# Minibinder mutations at the interface with a NikR nickel-binding domain

The target was the transcription factor NikR nickel binding C-terminal domain-containing protein from a Planctomycetota bacterium.

Target sequence: MRDSLVDEQWQDSESEVVGVVTVVYDHEQRELSHKLTHIQHHFSQAMVSTLHVHLDEHNCLETVVLKGRSGEIKRVAEQLISAKGVKHGKLVATTTGGSLA

Starting minibinder: DNMSLLERIRRAARNLLRQAEESGNDDARELVEQLLDVLDELESFFSDESEADEAAKAVVKAIIANLESPEFKKVKFEFSEVLASQ

Folding the sequences together gives this model.
Amino acid sequence: MRDSLVDEQWQDSESEVVGVVTVVYDHEQRELSHKLTHIQHHFSQAMVSTLHVHLDEHNCLETVVLKGRSGEIKRVAEQLISAKGVKHGKLVATTTGGSLA
Amino acid sequence: DNMSLLERIRRAARNLLRQAEESGNDDARELVEQLLDVLDELESFFSDESEADEAAKAVVKAIIANLESPEFKKVKFEFSEVLASQ
């Protein structure tokens, strides 16, 4: 069995797309909080906006809006979602008007 | 009538902010204040109104998909209504 890393919808687009990454984590995880900040700084060129919501005593939602090439957005999302301590996360890709046919 | 989706979300957010302040709902207030800042940043960053609308829509969808606590029920409902009216 061979895994393909190619996603035909987002494959190697030269035009920019918008992605929204959402992660849920426990804010008492100090190591995780620092790691999320570090990842965001590392990819600051793609960062449009962020939102941080205290969902309850043990759950925080971090929402990150990104714009850039699909590969860059996927890399940022993977780093955020796979961070140790993230309970779950999701990348939602949108189609922008900048990609006119 | 001619309001963009981003502006309709902003209007709903401002109404929710007022309600949260009146009820002392600090969780809803903080969420909505941050969302208002996000909407300003999206509008400033994207020169294309359609791009800003799509980004705002995606942000709101992502937020309300994760709102489960009673403190956010009104927020979830009102934003769901805004998105459904499109």
């Amino acid at each position: 069995m061979r895994d393909s890393l190619v996603d035909e919808q987002w494959q190697d687009s030269e035009s920019e797309v918008v992605g929204v990454v959402t992660v849920v984590y426990d804010h008492e995880q100090r190591e995780l909080s620092h790691k999320l900040t570090h990842i965001q700084h590392h990819f600051s060129q793609a960062m449009v906006s962020t939102l941080h919501v205290h969902l309850d005593e043990h759950n925080c939602l971090e929402t990150v809006v990104l714009k850039g090439r699909s590969g860059e957005i996927k890399r940022v999302a993977e780093q955020l979602i796979s961070a140790k301590g993230v309970k779950h996360g999701k990348l939602v890709a949108t189609t922008t008007g900048g990609s006119l046919a | 009538d001619n309001m963009s989706l981003l502006e309709r979300i902003r209007r709903a957010a401002r109404n929710l902010l007022r309600q949260a302040e009146e009820s002392g709902n600090d969780d809803a207030r903080e969420l909505v204040e941050q969302l208002l800042d996000v909407l300003d940043e999206l509008e400033s960053f994207f020169s294309d109104e359609s791009e800003a609308d799509e980004a705002a829509k995606a942000v709101v969808k992502a937020i309300i998909a994760n709102l489960e606590s009673p403190e956010f029920k009104k927020v979830k409902f009102e934003f769901s209504e805004v998105l459904a009216s499109q």

All structures and effects on binding described here came from computation, not from experiment.

## Helices 2 and 3 against the target's strands

The first design carried A55V in binder helix 3, where Ala55 only grazed the target's Val18. The mutation was predicted to strengthen binding, and this design became the incumbent. Val55 rested against target Val18 and Val65, so its branched side chain probably filled nonpolar space that a methyl group had left open.

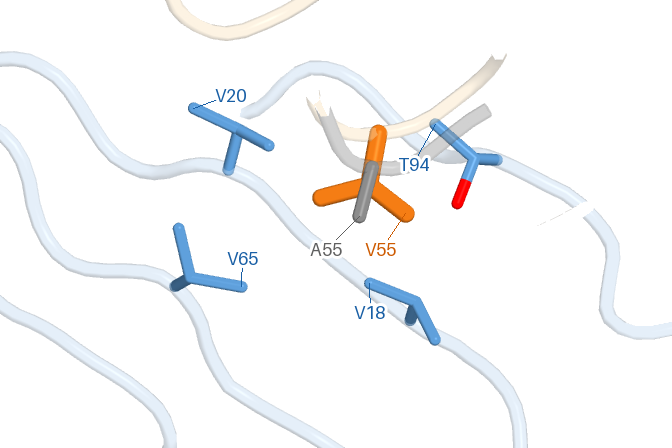
A55V near target Val18, Val20 and Val65, with the old side chain in gray, the new one in orange and target residues in blue. The close-ups each come from a single predicted structure, whose polar contacts are dashed; some don't hold up in repeat predictions, and the text doesn't count them.

Design 2 combined L31N in helix 2 with E51Q in helix 3. Leu31 had touched target Val53, and Glu51 target Thr96. The pair was expected to give a weaker binder than the incumbent. Both contacts survived, and Asn31 added a hydrogen bond to the backbone of target His54, but binder Phe72 lost Val53 amid other small rearrangements. An amide may have been a poor substitute for leucine beside a valine, although the lost charge at position 51 could also have mattered.

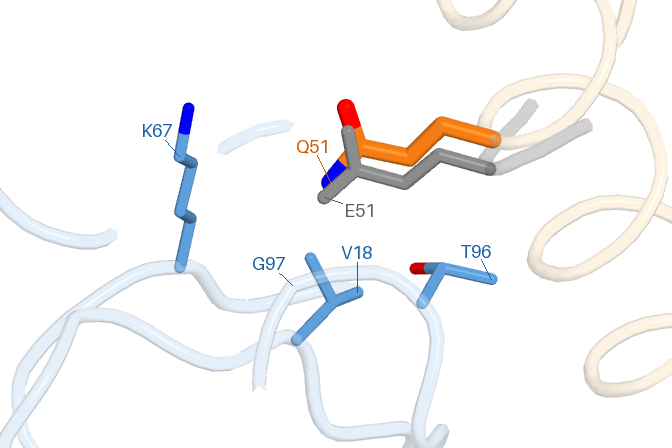
E51Q with target Val18, Lys67 and Thr96.

In design 3, L42E replaced a leucine lying just within reach of target Val48 and Val65, while E51Y replaced the glutamate beside Thr96. Predicted binding weakened sharply. The binder shifted, Tyr51 met target Val18, Glu42 found no lasting partner, and binder Glu41 lost its hydrogen bond to target Ser49. Either a charge near the valines or the bulk of the ring could have displaced it.

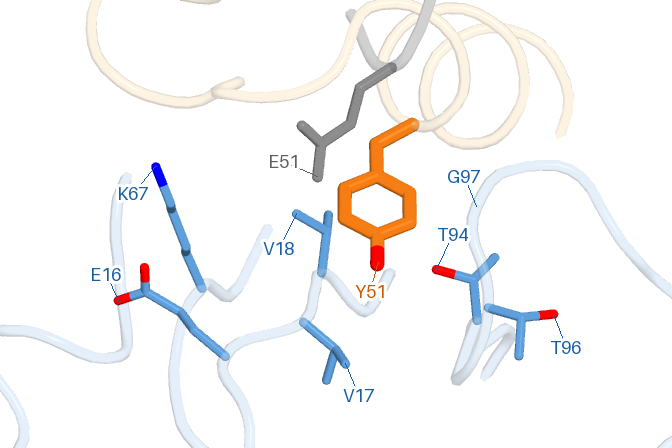
E51Y with target Glu16, Val18, Lys67 and Thr96.

## The N-terminal loop and helices 2 to 4

Design 4 introduced M3E in the binder's N-terminal loop, where Met3 made no consistent contact with the target. Predicted binding was essentially unchanged, and the incumbent was retained. Glu3 also stayed clear of the target, which probably explained the tolerance of a new charge.

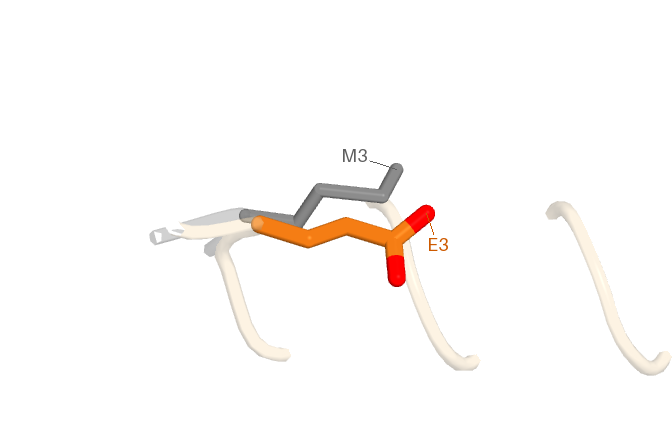
M3E, with no target residue near enough to be drawn.

L31Y, in design 5, exchanged the leucine against target Val53 for an aromatic residue. This mutation alone was predicted to weaken binding severely. The binder could no longer be placed reliably on the target, so no new contacts could be assigned. The site apparently suited the size and shape of leucine better than a rigid ring with a polar tip.

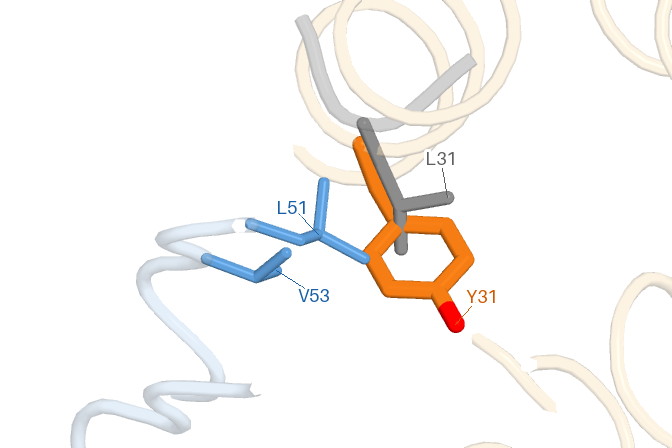
L31Y beside target Leu51 and Val53.

Design 6 put two aromatic residues into helix 3 through E51W and V55Y. Glu51 had been next to target Thr96, and Val55 against Val18 and Val65. The result was expected to be a much weaker binder, and its position on the target was uncertain. Crowding was a plausible cause, since a tyrosine might not fit where valine had, but the two mutations could not be separated.

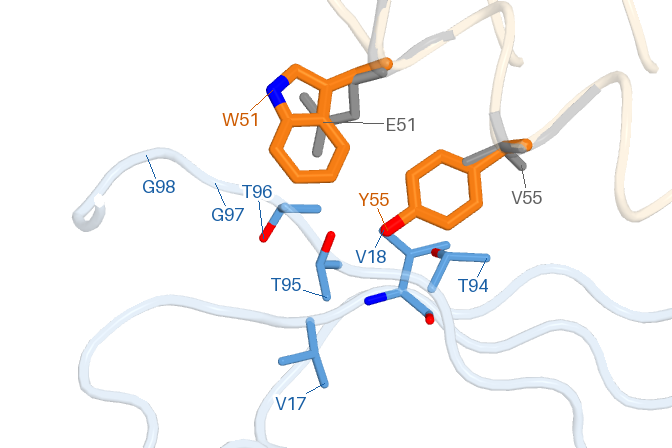
V55Y and E51W, laid onto the earlier design's pose, with target Val18, Thr94 and Thr96.

Design 7 carried L67H in the loop after helix 3, where Leu67 only brushed target Leu55. The mutation was predicted to weaken binding greatly, and no dependable binding geometry emerged. So marginal a contact did not explain the loss; the leucine may have helped hold the binder's own helices together.

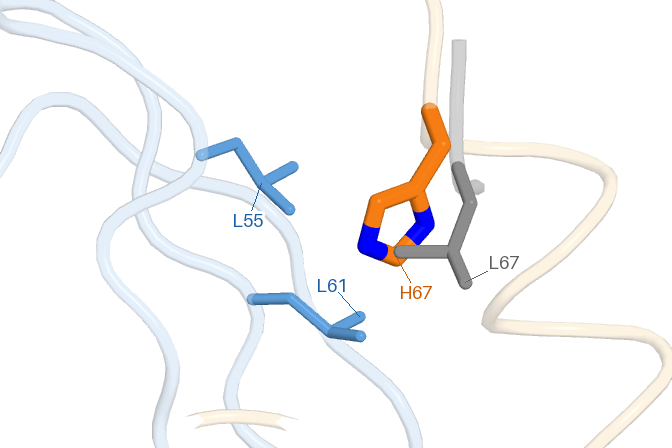
L67H near target Leu55 and Leu61.

In design 8, E51R reversed the charge next to target Thr96, and E71W enlarged a helix 4 residue that had scarcely reached target Leu55. A far weaker binder was expected, with no trustworthy model of the complex. Arg51 might have been repelled by target Lys67, which had formed a salt bridge with Glu51 in the starting design, though the tryptophan could equally have interfered.

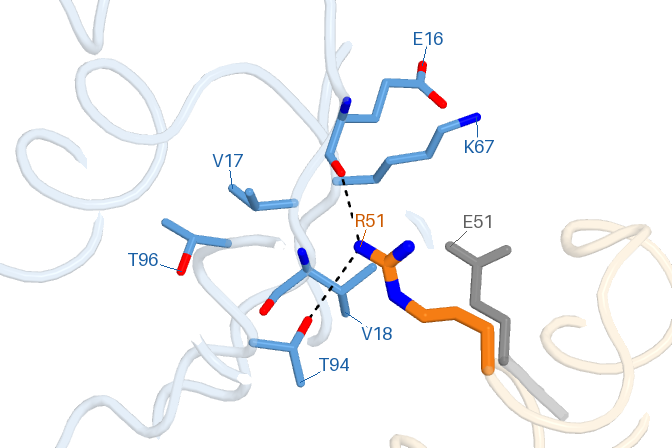
E51R with target Glu16, Val18, Lys67 and Thr96.

## Along helices 2 and 3

Design 9 made two mutations in helix 2, D27Y and D37N. Neither aspartate had maintained a contact with the target. Together they were predicted to strengthen binding, and the design, which retained A55V, became the new incumbent.

Tyr27 lay across target His54, Leu55 and Asp56, whereas Asn37 remained out of contact. Binder Glu30 now touched target Val53 and hydrogen-bonded to both the backbone and side chain of His54, while a few contacts lapsed, including that of Phe72 with Val53. The ring probably extended the interface along the end of this strand. Removing negative charge near target Asp56 and Glu57 may also have helped, but neither mutation was tested alone.

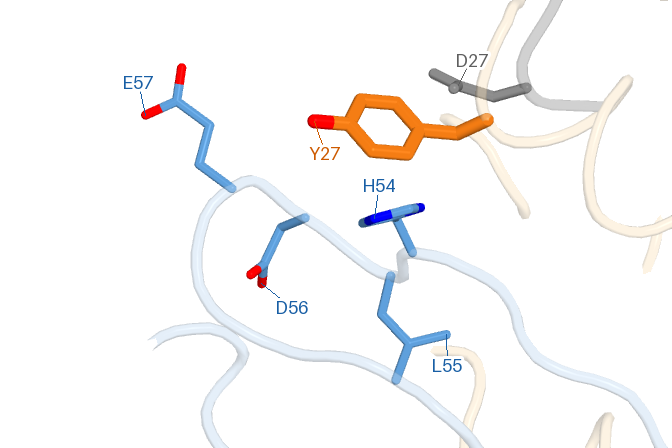
D27Y with target His54, Leu55, Asp56 and Glu57.

I63V, in design 10, shortened a helix 3 residue that touched target Leu51 and Leu61. The design was expected to bind about as well as the incumbent and was not adopted. Val63 reached both leucines, and binder Leu35 gained a contact with Leu51. A slightly smaller branched hydrophobe seemed sufficient here.

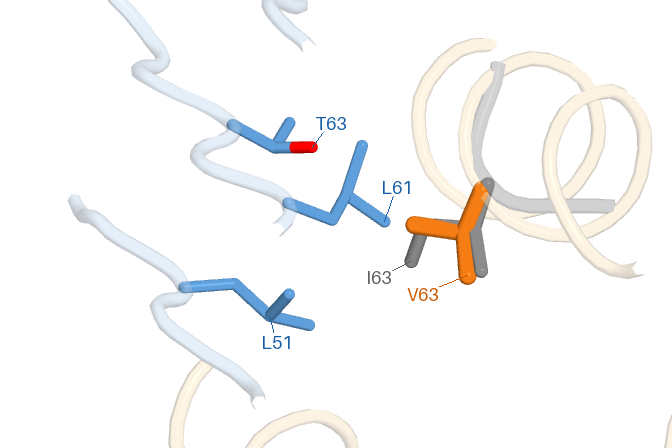
I63V with target Leu51, Leu61 and Thr63.

Design 11 added a hydroxyl group, through F45Y, to the helix 2 ring lying against target Val48 and Lys67. No appreciable change in binding was predicted, so Phe45 was kept. Tyr45 had the same partners and formed no new hydrogen bond, suggesting that the ring itself supplied the useful contact.

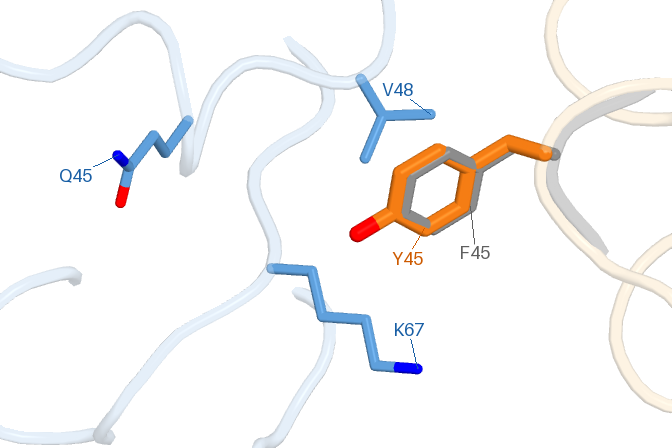
F45Y with target Gln45, Val48 and Lys67.

Design 12 introduced two positive charges with L31K and E51R. In the incumbent, Leu31 touched target Leu51 and Val53, while Glu51 lay at the fringe of Val18 and Lys67. The combination was predicted to weaken binding drastically, and the binder's placement could not be resolved. Burying a lysine against nonpolar residues was probably costly, but Arg51 had also been present in design 8 and remained a possible cause.

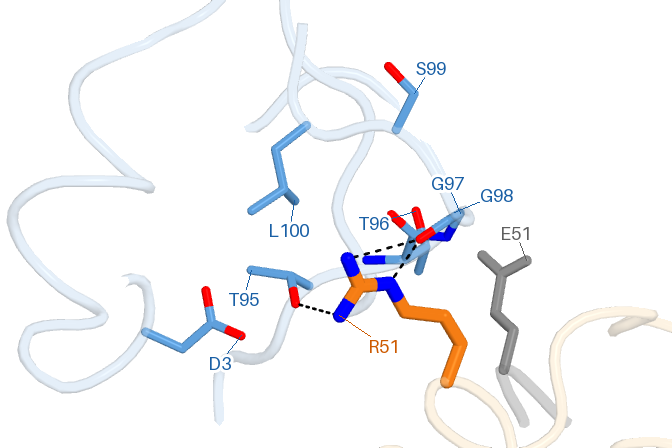
E51R near target Thr95, Thr96, Gly97 and Gly98.

In design 13, A58Q lengthened a helix 3 alanine that made only glancing contact with target Val20 and Thr94. Predicted binding stayed about level, leaving the incumbent in place. Gln58 reached target Val92, so there appeared to be room for a longer side chain, but little reward for this one.

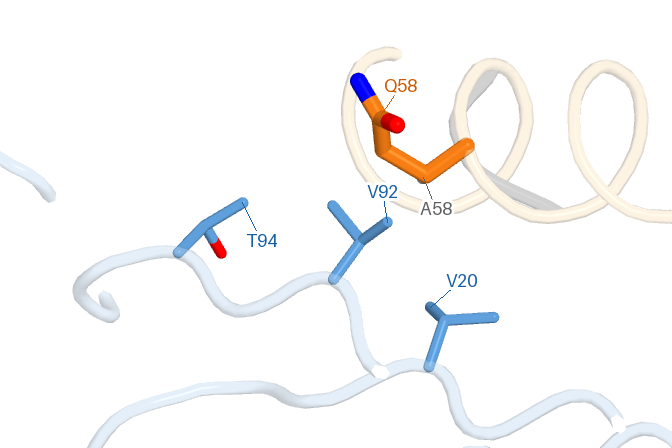
A58Q with target Val20, Val92 and Thr94.

Design 14 paired L31E, at the leucine touching target Leu51 and Val53, with A58S, at the alanine near Val20 and Thr94. It was expected to be a much weaker binder. Ser58 remained as peripheral as the alanine. Glu31 kept Val53 and hydrogen-bonded to the His54 backbone, but it lost Leu51; binder Glu30 gave up its own bond to that backbone, and Tyr27 lost target Asp56. The contacts pointed to the glutamate, although it was not tested alone. As with Asn31, a new hydrogen bond apparently could not make up for the leucine's nonpolar fit.

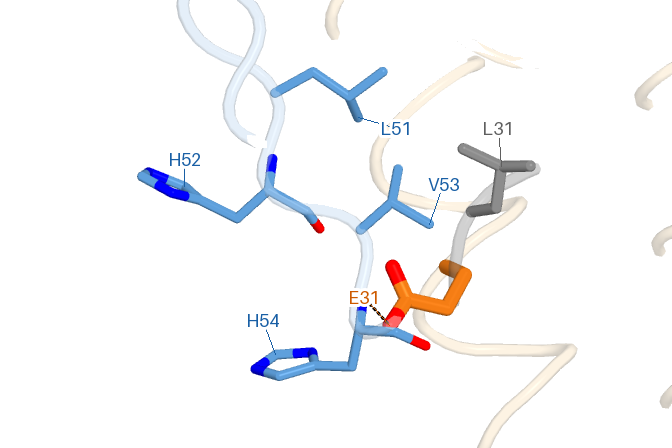
L31E with target Leu51, His52, Val53 and His54.

E41N and A58M came together in design 15. Glu41 had hydrogen-bonded to target Ser49, and Ala58 had been only loosely in touch with Val20 and Thr94. The pair was predicted neither to strengthen nor to weaken binding noticeably, and was set aside. Asn41 preserved the hydrogen bond, suggesting that it did not require a charge. Met58 spread over target Val20, Val92, Ala93 and Thr94, while binder Ile63 lost Leu51 and Phe46 gained Lys67. The added surface may have been offset by these shifts or by the cost of ordering a flexible side chain.

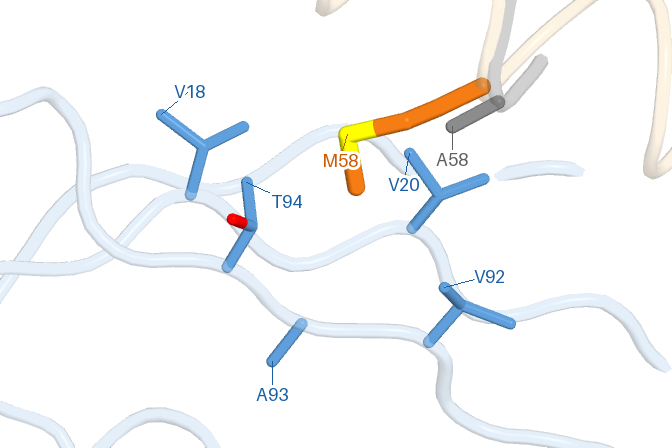
A58M with target Val20, Val92, Ala93 and Thr94.

Design 16 carried N66E at the end of helix 3, where Asn66 touched target Val24 and Leu61. It was expected to be a comparable binder and did not replace the incumbent. Glu66 kept both contacts and hydrogen-bonded to target His88. The new bond may only have repaid the cost of drawing a carboxylate partly out of water.

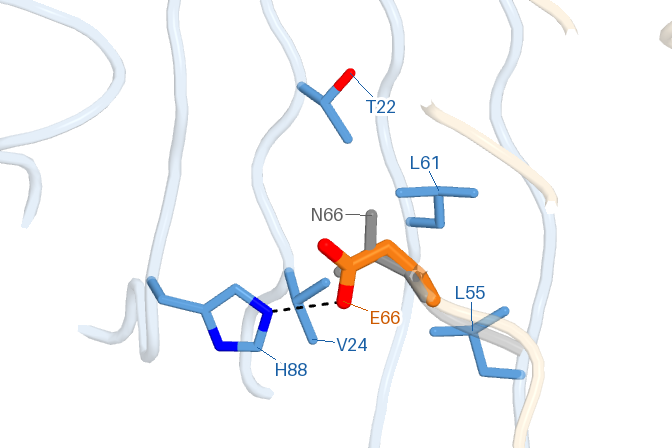
N66E with target Val24, Leu61 and His88.

## Contacts with target Val18 and Leu55

Design 17 altered two phenylalanines with F46W and F72D. Phe46, in the loop after helix 2, touched target Val18, and Phe72, in helix 4, touched target Leu55. These mutations were predicted to weaken binding. Trp46 held Val18 and added Val48, but Asp72 fell out of contact and binder Ile63 lost target Leu51. Removing the nonpolar cover from Leu55 was the likelier cause, though the effect of the tryptophan alone was unknown.

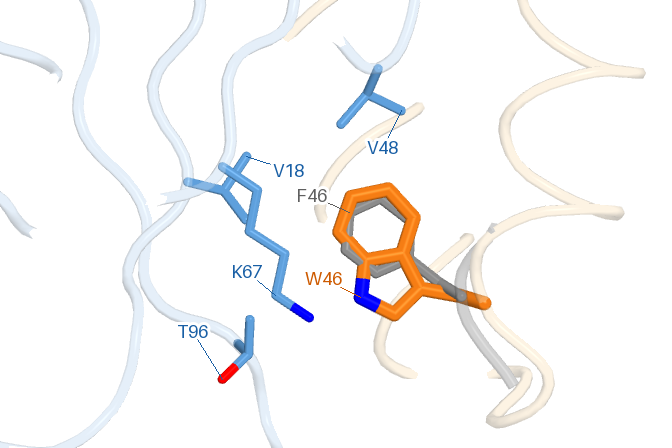
F46W with target Val18, Val48, Lys67 and Thr96.

Design 18 carried V55E, at the valine resting against target Val18 and Val65. Predicted binding weakened markedly, and the model gave no reliable arrangement of the two proteins. A carboxylate between these valines would probably have shed water without finding a polar partner. Across the variants at this position, a compact hydrophobe somewhat larger than alanine appeared to fit best.

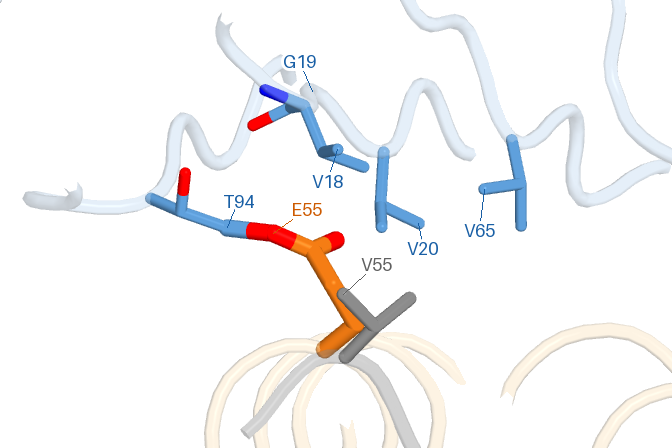
V55E with target Val18, Val20 and Val65.

## The complete interface

Design 9 was the best overall. It carried A55V, D27Y and D37N, had a confidently modelled interface, and was expected to be a much stronger binder than the starting design.

Final sequence: DNMSLLERIRRAARNLLRQAEESGNDYARELVEQLLNVLDELESFFSDESEADEVAKAVVKAIIANLESPEFKKVKFEFSEVLASQ

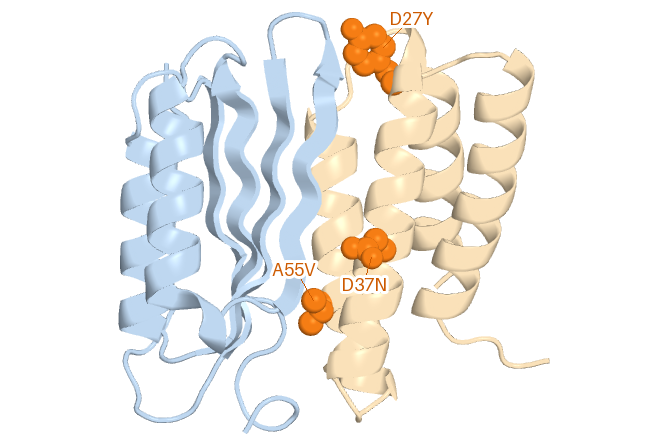
The final complex, with the target in pale blue, the binder in pale orange and the side chains that differ from the start as orange spheres.

The predictions favored a binder that covered the target's nonpolar strand residues with closely fitting side chains. The clearest preferences were for valine at binder position 55, against target Val18 and Val65, and leucine at position 31, against target Leu51 and Val53. Position 63 accepted isoleucine or valine, and position 45 either phenylalanine or tyrosine. Binder Val38, Leu42, Phe46, Val59 and Phe72 completed the nonpolar face.

Around that face, the favored design placed Tyr27 over target His54 to Asp56, introduced together with Asn37. It formed hydrogen bonds from Glu30 to target His54, from Gln34 to the His52 backbone, and from Glu41 to Ser49, where asparagine also served. Longer side chains at position 58 and an extra hydrogen bond at position 66 brought no predicted gain.

The predictions argued against charged or large aromatic residues at positions 31 and 55, and against histidine in place of Leu67. With less certainty, because they came only from paired mutations, they also disfavored acidic residues at positions 42 and 72 and any of the tested replacements for Glu51.